Student: How can an antibody grip a site made largely of loops and rich in acidic side chains that are comfortable in water? The target is a bacterial DUF2442 domain-containing protein, and the binder is an Fv, numbered sequentially along each chain.

Target: MMGTDEYVLVDVTDVRVLSRYVTELTFDDGSVKVIDLEDWLTGPDFGWLLEDYPAFCEVAVDSESGTIRFSNGAEFSPAGLYLAAKAAVPA

Starting design: VH: QVQLVQSGAEVKKPGASVKVSCKASGYTFTNYAINWMRQAPGQGLEWMGWINPYTGDTKYADKFQGRVTFTLDTSISTAYMELSRLRSDDTAVYYCARSRTYYYRFSYWGQGTLVTVSS VL: DVVMTQSPLSLPVTLGQPASISCRSSQSLLSPPFFNVLHWYLQKPGQSPQLLIYKASNRASGVPDRFSGSGSGTDFTLKISRVEAEDVGVYYCMQALGTPPTFGQGTKLEIK

The predicted pose of the binder on its target:
């Protein structure tokens, strides 16, 4: 994911799985956004997570890369997540 | 546990070349650029450039253009920096560090490689 | 190239007292919408640099909360609320907005 989406210099600071693959992300600009990651779980790096839901739920922020990381070391672009995720509705 | 391990110290004569290695582990090697910095004794840090392991693209700082070459061996997750036509003011500790391309946040550094250039 | 100027270059501090280091850039480091692309590193004696603060004010993983960063645009400050012996070393600011990224001259923090 090195490329043009790297121009958005956000970092993910927190992650919480809400339901199935619907995931809440907090970014260092203060925004909280929600994305359904199901359609993102494709290919050799991510597709196996559709077969291993406990492993999906172990997703965590890697503060050094500024994004979410899975147990095999795979990461999504933080800029890609930021642009695709939708703002959460305040309580 | 991201780790960058560099090759050992080198002593060179003026006019020679040196090649420093940086072996990466604990992450997908092709997802991040490897940057090279140097630090002359008692002085500050100076960026030399980067190589993108995914594309093979390189960027060299103007000061080193024409004297430095970055290469890779992706089969062993290793980056190399070669500096040619060495002179005494090239004496420095050379560091590799990982970053996203064009986002220069250096969270992981190699341990450094001292290169001494003396007659 | 963006010039980074640190002050002071030498900073003797009594254990337990606060310390403050200034960093000024020759150009604004503000990247829209409001990111200041300025990082702080500590190089302890005989070690590689370690990231302390990124984007002006965010502490890197494992960095104690006595370290804080502030500032915007061209003027930035690193503060240590209470200096400990392990804080000895050289502190560098680095702008990361442009290529080449450029470092300040360094501030050597010592216990007096």
């Amino acid at each position: 994911m090195m490329g043009t989406d790297e121009y958005v210099l956000v970092d993910v600071t927190d992650v919480r799985v809400l339901s199935r693959y619907v995931t809440e992300l907090t970014f260092d600009d203060g925004s909280v956004k929600v994305i359904d990651l199901e359609d993102w779980l494709t290919g050799p790096d991510f597709g196996w997570l559709l077969e291993d839901y406990p492993a999906f739920c172990e997703v965590a922020v890697d503060s050094e890369s500024g994004t979410i990381r899975f147990s095999n070391g795979a990461e999504f672009s933080p800029a890609g997540l930021y642009l695709a995720a939708k703002a959460a509705v305040p309580a | 546990q991201v780790q960058l391990v560099q090759s050992g110290a080198e002593v060179k004569k003026p006019g020679a070349s040196v090649k420093v290695s940086c072996k990466a582990s604990g992450y997908t090697f092709t997802n991040y650029a490897i940057n090279w910095m140097r630090q002359a004794p008692g002085q500050g840090l100076e960026w030399m450039g980067w190589i993108n392991p995914y594309t093979g693209d390189t960027k060299y700082a103007d000061k080193f253009q024409g004297r430095v070459t970055f290469t890779l061996d992706t089969s062993i997750s290793t980056a190399y920096m070669e500096l040619s036509r060495l002179r005494s003011d090239d004496t420095a500790v050379y560091y590799c560090a990982r970053s996203r391309t064009y986002y220069y946040r250096f969270s992981y550094w190699g341990q450094g490689t001292l290169v001494t250039v003396s007659s | 190239d963006v010039v980074m100027t640190q002050s002071p270059l030498s900073l003797p501090v009594t254990l337990g007292q606060p310390a403050s280091i200034s960093c000024r850039s020759s150009q604004s480091l503000l990247s829209p919408p409001f990111f200041n692309v300025l990082h702080w590193y500590l190089q302890k004696p005989g070690q590689s640099p370690q990231l302390l603060i990124y984007k002006a004010s965010n502490r890197a993983s494992g960095v104690p909360d006595r370290f804080s960063g502030s500032g915007s645009g061209t003027d930035f400050t690193l503060k240590i609320s209470r200096v400990e012996a392990e804080d000895v070393g050289v502190y560098y600011c680095m702008q990361a907005l442009g290529t080449p990224p450029t470092f300040g001259q360094g501030t050597k923090l010592e216990i007096k």

Tutor: Burying polar groups costs energy unless they find new partners. We can compare ranked variants, but every structure and effect on binding here is a computational judgment from a structure prediction model, with nothing measured. Binder residues carry VH or VL; the others are the target's.

Student: What does VL F35Y do in CDR-L1?

Tutor: The starting design has no reliable pose, so the contacts of VL Phe35 are unknown. Predicted binding is unchanged. The tyrosine finds no consistent partner, and the start remains the parent sequence, the best so far on which each step builds.

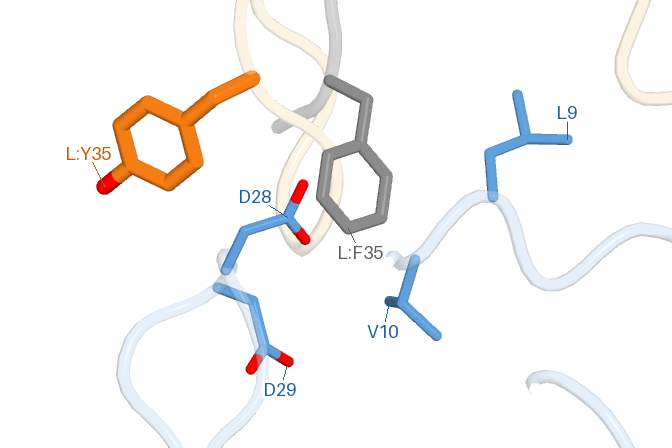
VL F35Y, with the old side chain gray, the new one orange, and target Leu9, Val10, Asp28 and Asp29 blue. Here and below, any dashes link polar atoms that lie close in one sampled model; only those that persist from model to model count as bonds in the text.

Student: And VH Y103I, in CDR-H3?

Tutor: The tyrosine's contacts are likewise unknown. The substitution is predicted to diminish binding and is dropped. Neither version docks convincingly, so no contact explains why.

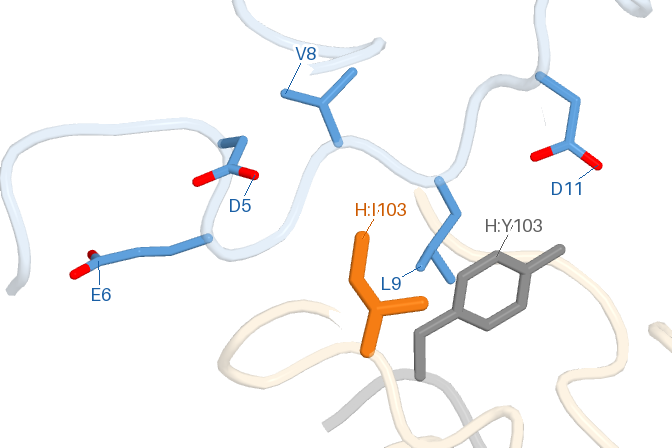
VH Y103I with target Asp5, Glu6, Val8, Leu9 and Asp11.

Student: What about VL P32N, in CDR-L1?

Tutor: The proline cannot be placed against the target either. This step is predicted to boost binding greatly and becomes the parent sequence. The complex now has a credible pose, with VL Asn32 resting against Glu6. Proline restricts the backbone, so replacing it may let the loop fit the target.

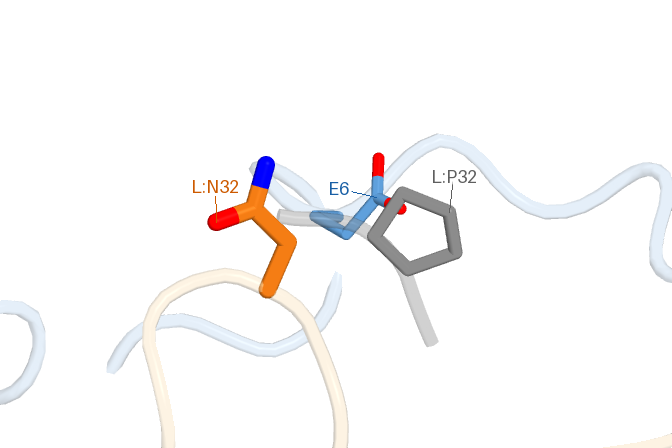
VL P32N with target Glu6.

Student: What happens with VH T101V, in CDR-H3?

Tutor: VH Thr101 only grazes Val8. Exchanging its hydroxyl for a methyl leaves predicted binding about level. Valine makes no lasting contact, and there seems little to lose here. Threonine stays.

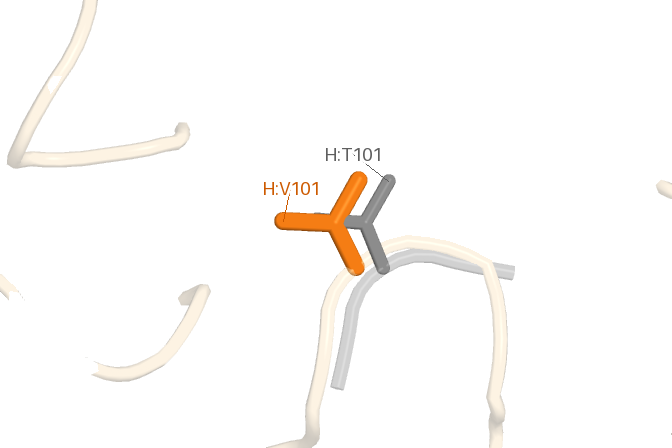
VH T101V, with no target residue near enough to draw.

Student: And its neighbor, with VH R100S?

Tutor: VH Arg100 forms a salt bridge with Asp11, hydrogen-bonds to the Val10 backbone and lies against Pro78. Serine is predicted to diminish binding sharply, and no dependable pose remains. It is probably too short to reach these partners or supply comparable surface, so arginine stays.

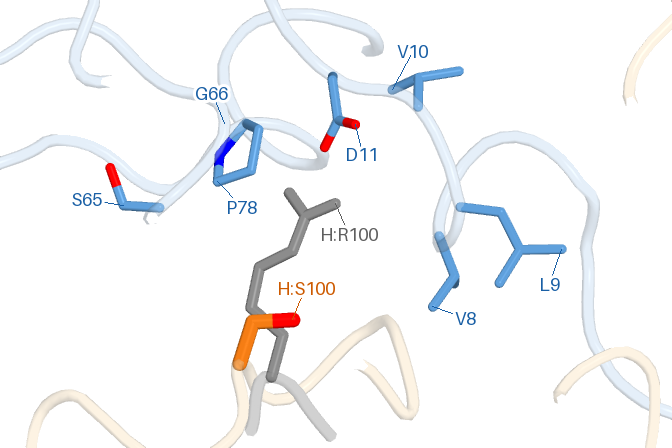
VH R100S laid onto the parent's pose, with target Val10, Asp11 and Pro78.

Student: How does the framework substitution VL Y54D fare?

Tutor: VL Tyr54 lightly brushes Asp11 and Ser63. Aspartate is predicted to diminish binding greatly and is rejected. The pose becomes uncertain, plausibly because a ring gives way to a negative charge near Asp11.

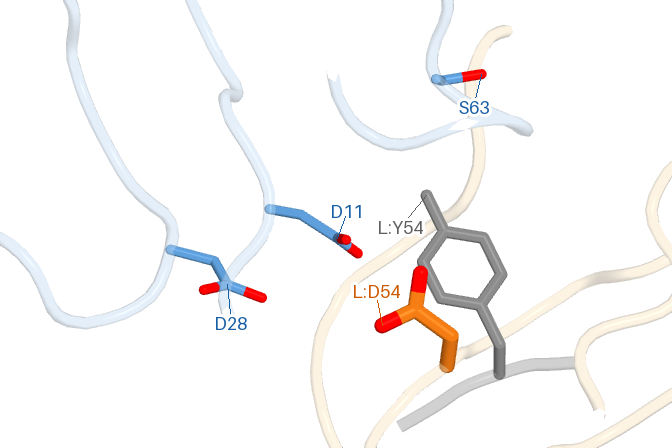
VL Y54D with target Asp11, Asp28 and Ser63.

Student: What of VL S31L + VL T99N?

Tutor: VL Ser31 in CDR-L1 skims Glu6 and Leu9, while VL Thr99 in CDR-L3 just reaches Met2. Predicted binding holds steady, and the pair is not kept. The leucine packs against Glu6 and Leu9, and the asparagine has no stable partner. Both could be neutral, or their effects could cancel.

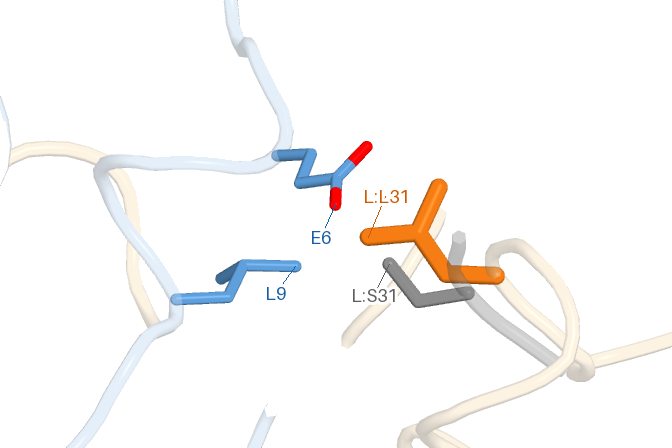
VL S31L with target Glu6 and Leu9.

Student: And VL S61Y, in CDR-L2?

Tutor: VL Ser61 sits against Glu64 and hydrogen-bonds to it through its own backbone. Tyrosine is predicted to diminish binding, so serine stays. Both contacts survive but the pose moves, suggesting that the ring is awkward to accommodate.

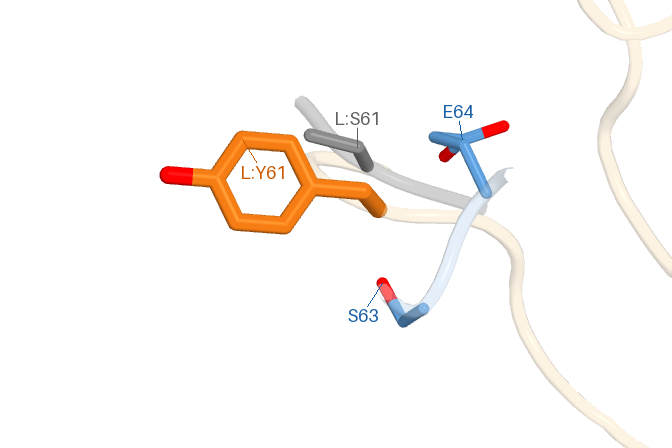
VL S61Y with target Ser63 and Glu64.

Student: What follows from VH Y32F + VH Y103H?

Tutor: VH Tyr32 in CDR-H1 hydrogen-bonds to Glu75. VH Tyr103 lies against Leu9 and Asp11 and hydrogen-bonds to the latter. Together the substitutions are predicted to diminish binding severely, leaving no trustworthy pose, and are discarded. Losing two hydroxyls that serve carboxylates may be responsible, though their shares cannot be separated.

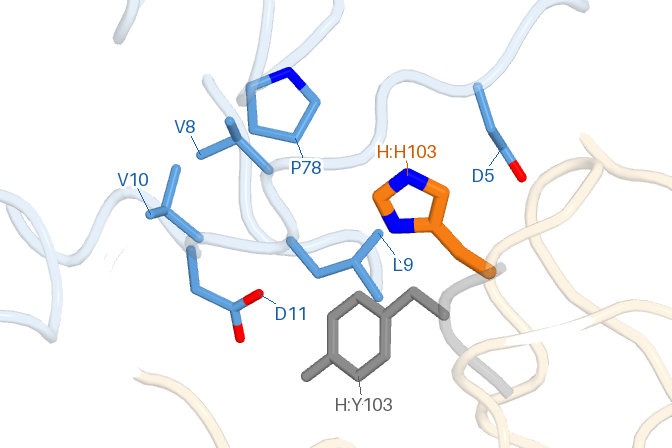
VH Y103H with target Leu9, Asp11 and Pro78.

Student: How about VH S107K, in CDR-H3?

Tutor: VH Ser107 hydrogen-bonds to Glu64. Lysine is predicted to diminish binding and is not adopted. It touches Glu64 but makes neither that bond nor a salt bridge. A short, well-placed hydroxyl apparently suits this spot better than a long, charged chain.

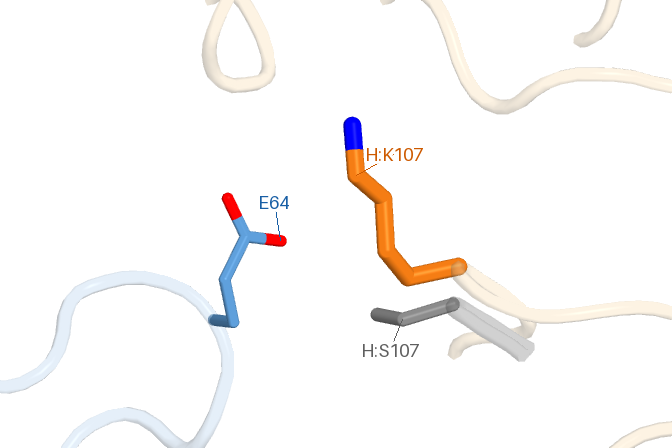
VH S107K with target Glu64.

Student: And VH T101I + VL V37A?

Tutor: VH Thr101 has marginal contact with Val8, as VL Val37 in CDR-L1 does with Leu9. The pair is predicted to diminish binding greatly and is dropped. Isoleucine grazes Tyr7, and alanine still brushes Leu9. However, the pose shifts, VH Arg100 loses its bond to the Val10 backbone, and VH Arg98 approaches the target's Arg69. That lost bond and the charge repulsion may explain the decline, which cannot be assigned to either substitution alone.

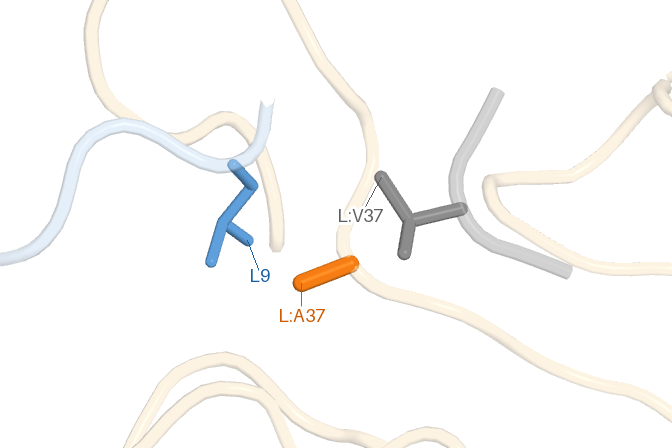
VL V37A with target Leu9.

Student: What about VH D57N + VL S31Y?

Tutor: VH Asp57 in CDR-H2 has no regular partner, and VL Ser31 only skims Glu6 and Leu9. This step is predicted to boost binding greatly, and both substitutions enter the parent sequence. VH Asn57 hydrogen-bonds to Asp5, while VL Tyr31 packs against Tyr7 and Leu9 and bonds to the Leu9 backbone. In the altered pose, VH Asn52 bonds to Asp5 and the Gly3 backbone, and VH Tyr54 meets Gly3.

An amide can donate a hydrogen bond where a carboxylate would repel Asp5, and tyrosine offers a hydroxyl that the earlier leucine lacks. Both explanations are plausible, but neither substitution is tested alone.

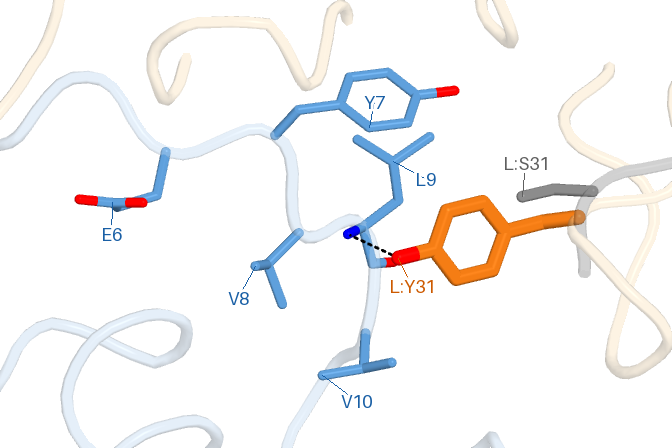
VL S31Y with target Glu6, Tyr7, Val8, Leu9 and Val10.

Student: What does VH R100W do on that background?

Tutor: VH Arg100 now bonds to the Val8 and Val10 backbones, pairs with Asp11 and touches Pro78. Tryptophan is predicted to boost binding and is carried forward. It spreads over Glu75, Phe76, Ser77 and Pro78 and hydrogen-bonds to the Ser65 backbone. VH Thr28 and VH Asn31 gain bonds to Asp45, although some CDR-H3 contacts with Asp11, Ser63 and Glu64 disappear. Broad packing, which serine cannot offer, seems to help outweigh the lost salt bridge.

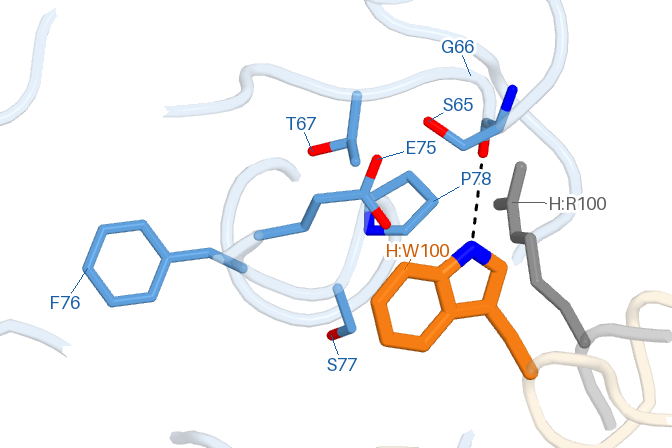
VH R100W with target Ser65, Glu75, Phe76, Ser77 and Pro78.

Student: And VH T55S, in CDR-H2?

Tutor: VH Thr55 touches Gly3 and hydrogen-bonds to Asp5. Predicted binding is much the same, so threonine stays. Serine keeps the bond and loses the packing, suggesting that the methyl contributes little.

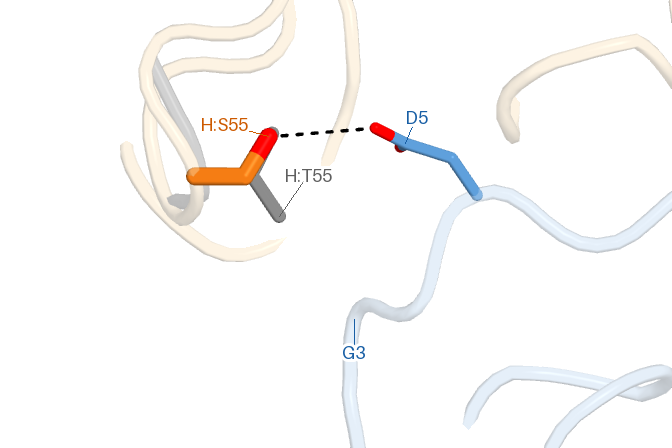
VH T55S with target Gly3 and Asp5.

Student: How does VH Y32S fare?

Tutor: VH Tyr32 still hydrogen-bonds to Glu75. The step is predicted to be neutral, leaving the parent sequence as it is. Serine has no consistent contact, but VH Arg98 gains a salt bridge to Glu75, and VH Asn31 switches from Asp45 to the Glu75 backbone. Some Asp5 contacts go, while VH Asn52 reaches the Thr4 backbone. These exchanges may balance out.

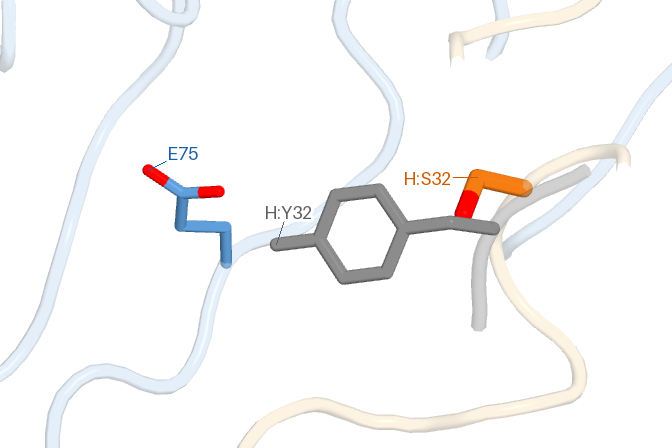
VH Y32S with target Glu75.

Student: What about VH W100Y?

Tutor: VH Trp100 covers Glu75 through Pro78 and bonds to the Ser65 backbone. Predicted binding scarcely moves, and tryptophan is retained. Tyrosine packs against Ser77 and Pro78 and hydrogen-bonds to Glu75, so either large ring with a donor appears to serve.

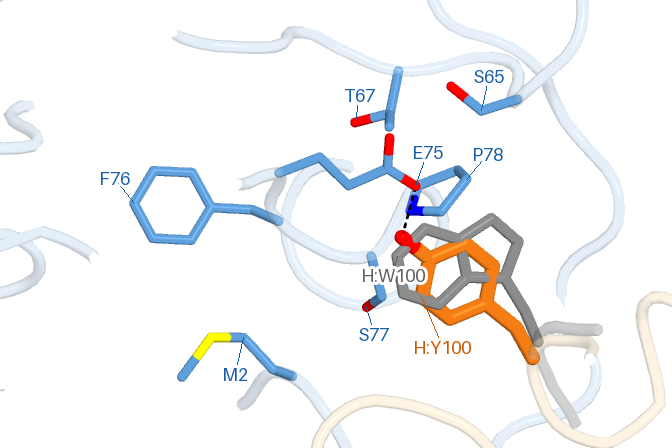
VH W100Y with target Ser65, Glu75, Phe76, Ser77 and Pro78.

Student: And VL K55Y, in CDR-L2?

Tutor: VL Lys55 lies against Asp11, forms salt bridges with Asp11 and Asp28, and bonds to the Leu9 backbone. Tyrosine is predicted to diminish binding steeply, so lysine stays. The ring keeps only the Asp11 packing. VH Tyr103 trades its Asp11 bond for backbone bonds to Val8 and Val10, while VL Phe35 and VH Thr101 lose packing on Leu9 and Asp5, respectively. A neutral ring probably cannot replace a positive charge between two carboxylates.

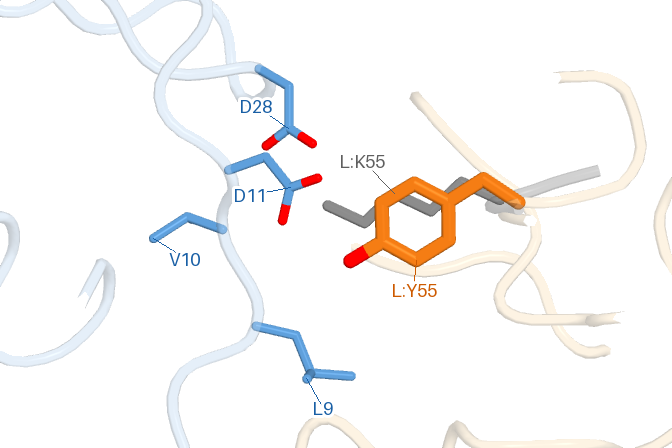
VL K55Y with target Leu9, Val10, Asp11 and Asp28.

Student: What happens with VH W50Y, in CDR-H2?

Tutor: VH Trp50 rests against Asp5. No appreciable change in binding is predicted, and tryptophan stays. Tyrosine makes no persistent contact, and VH Thr28 loses its packing on Asp45, so both contacts seem dispensable.

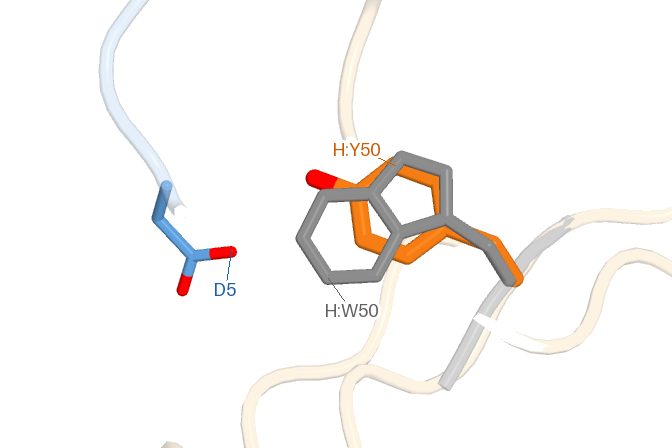
VH W50Y with target Asp5.

Student: Which variant ranks highest overall?

Tutor: It carries VH D57N + VH R100W + VL S31Y + VL P32N. Its interface is modelled with confidence, and it is predicted to bind far better than the start.

Final design: VH: QVQLVQSGAEVKKPGASVKVSCKASGYTFTNYAINWMRQAPGQGLEWMGWINPYTGNTKYADKFQGRVTFTLDTSISTAYMELSRLRSDDTAVYYCARSWTYYYRFSYWGQGTLVTVSS VL: DVVMTQSPLSLPVTLGQPASISCRSSQSLLYNPFFNVLHWYLQKPGQSPQLLIYKASNRASGVPDRFSGSGSGTDFTLKISRVEAEDVGVYYCMQALGTPPTFGQGTKLEIK

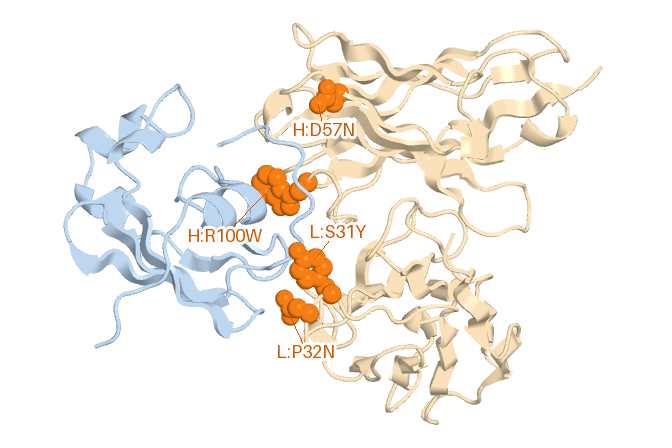
The whole final complex, with the target pale blue, the binder pale orange and side chains that differ from the start as orange spheres.

Student: So what does this target want from a binder?

Tutor: The predictions favor well-placed hydrogen-bond donors around its carboxylates. VH Asn52, VH Thr55, VH Asn57 and VH Thr101 surround Asp5, VH Tyr103 and VH Arg105 engage Asp11, and the small VH Ser107 serves Glu64. Positive charge looks especially valuable at VL Lys55, between Asp11 and Asp28.

They also favor aromatic rings that both pack and hydrogen-bond: tryptophan or tyrosine at VH position 100 beside Pro78, VH Tyr103 on Leu9, VL Tyr54 by Ser63 and Glu64, and VL Tyr31 on Tyr7 and Leu9, though that one is assessed only alongside VH Asn57. VH positions 32, 50 and 55 tolerate some variation.

The predictions argue against proline at VL position 32, aspartate at VL position 54, serine at VH position 100, a bulky ring at VL position 61, and giving up VL Lys55 or VH Tyr103. They also disfavor lysine at VH position 107, which suggests that even on an acidic surface, a positive charge needs the geometry to pair with a partner.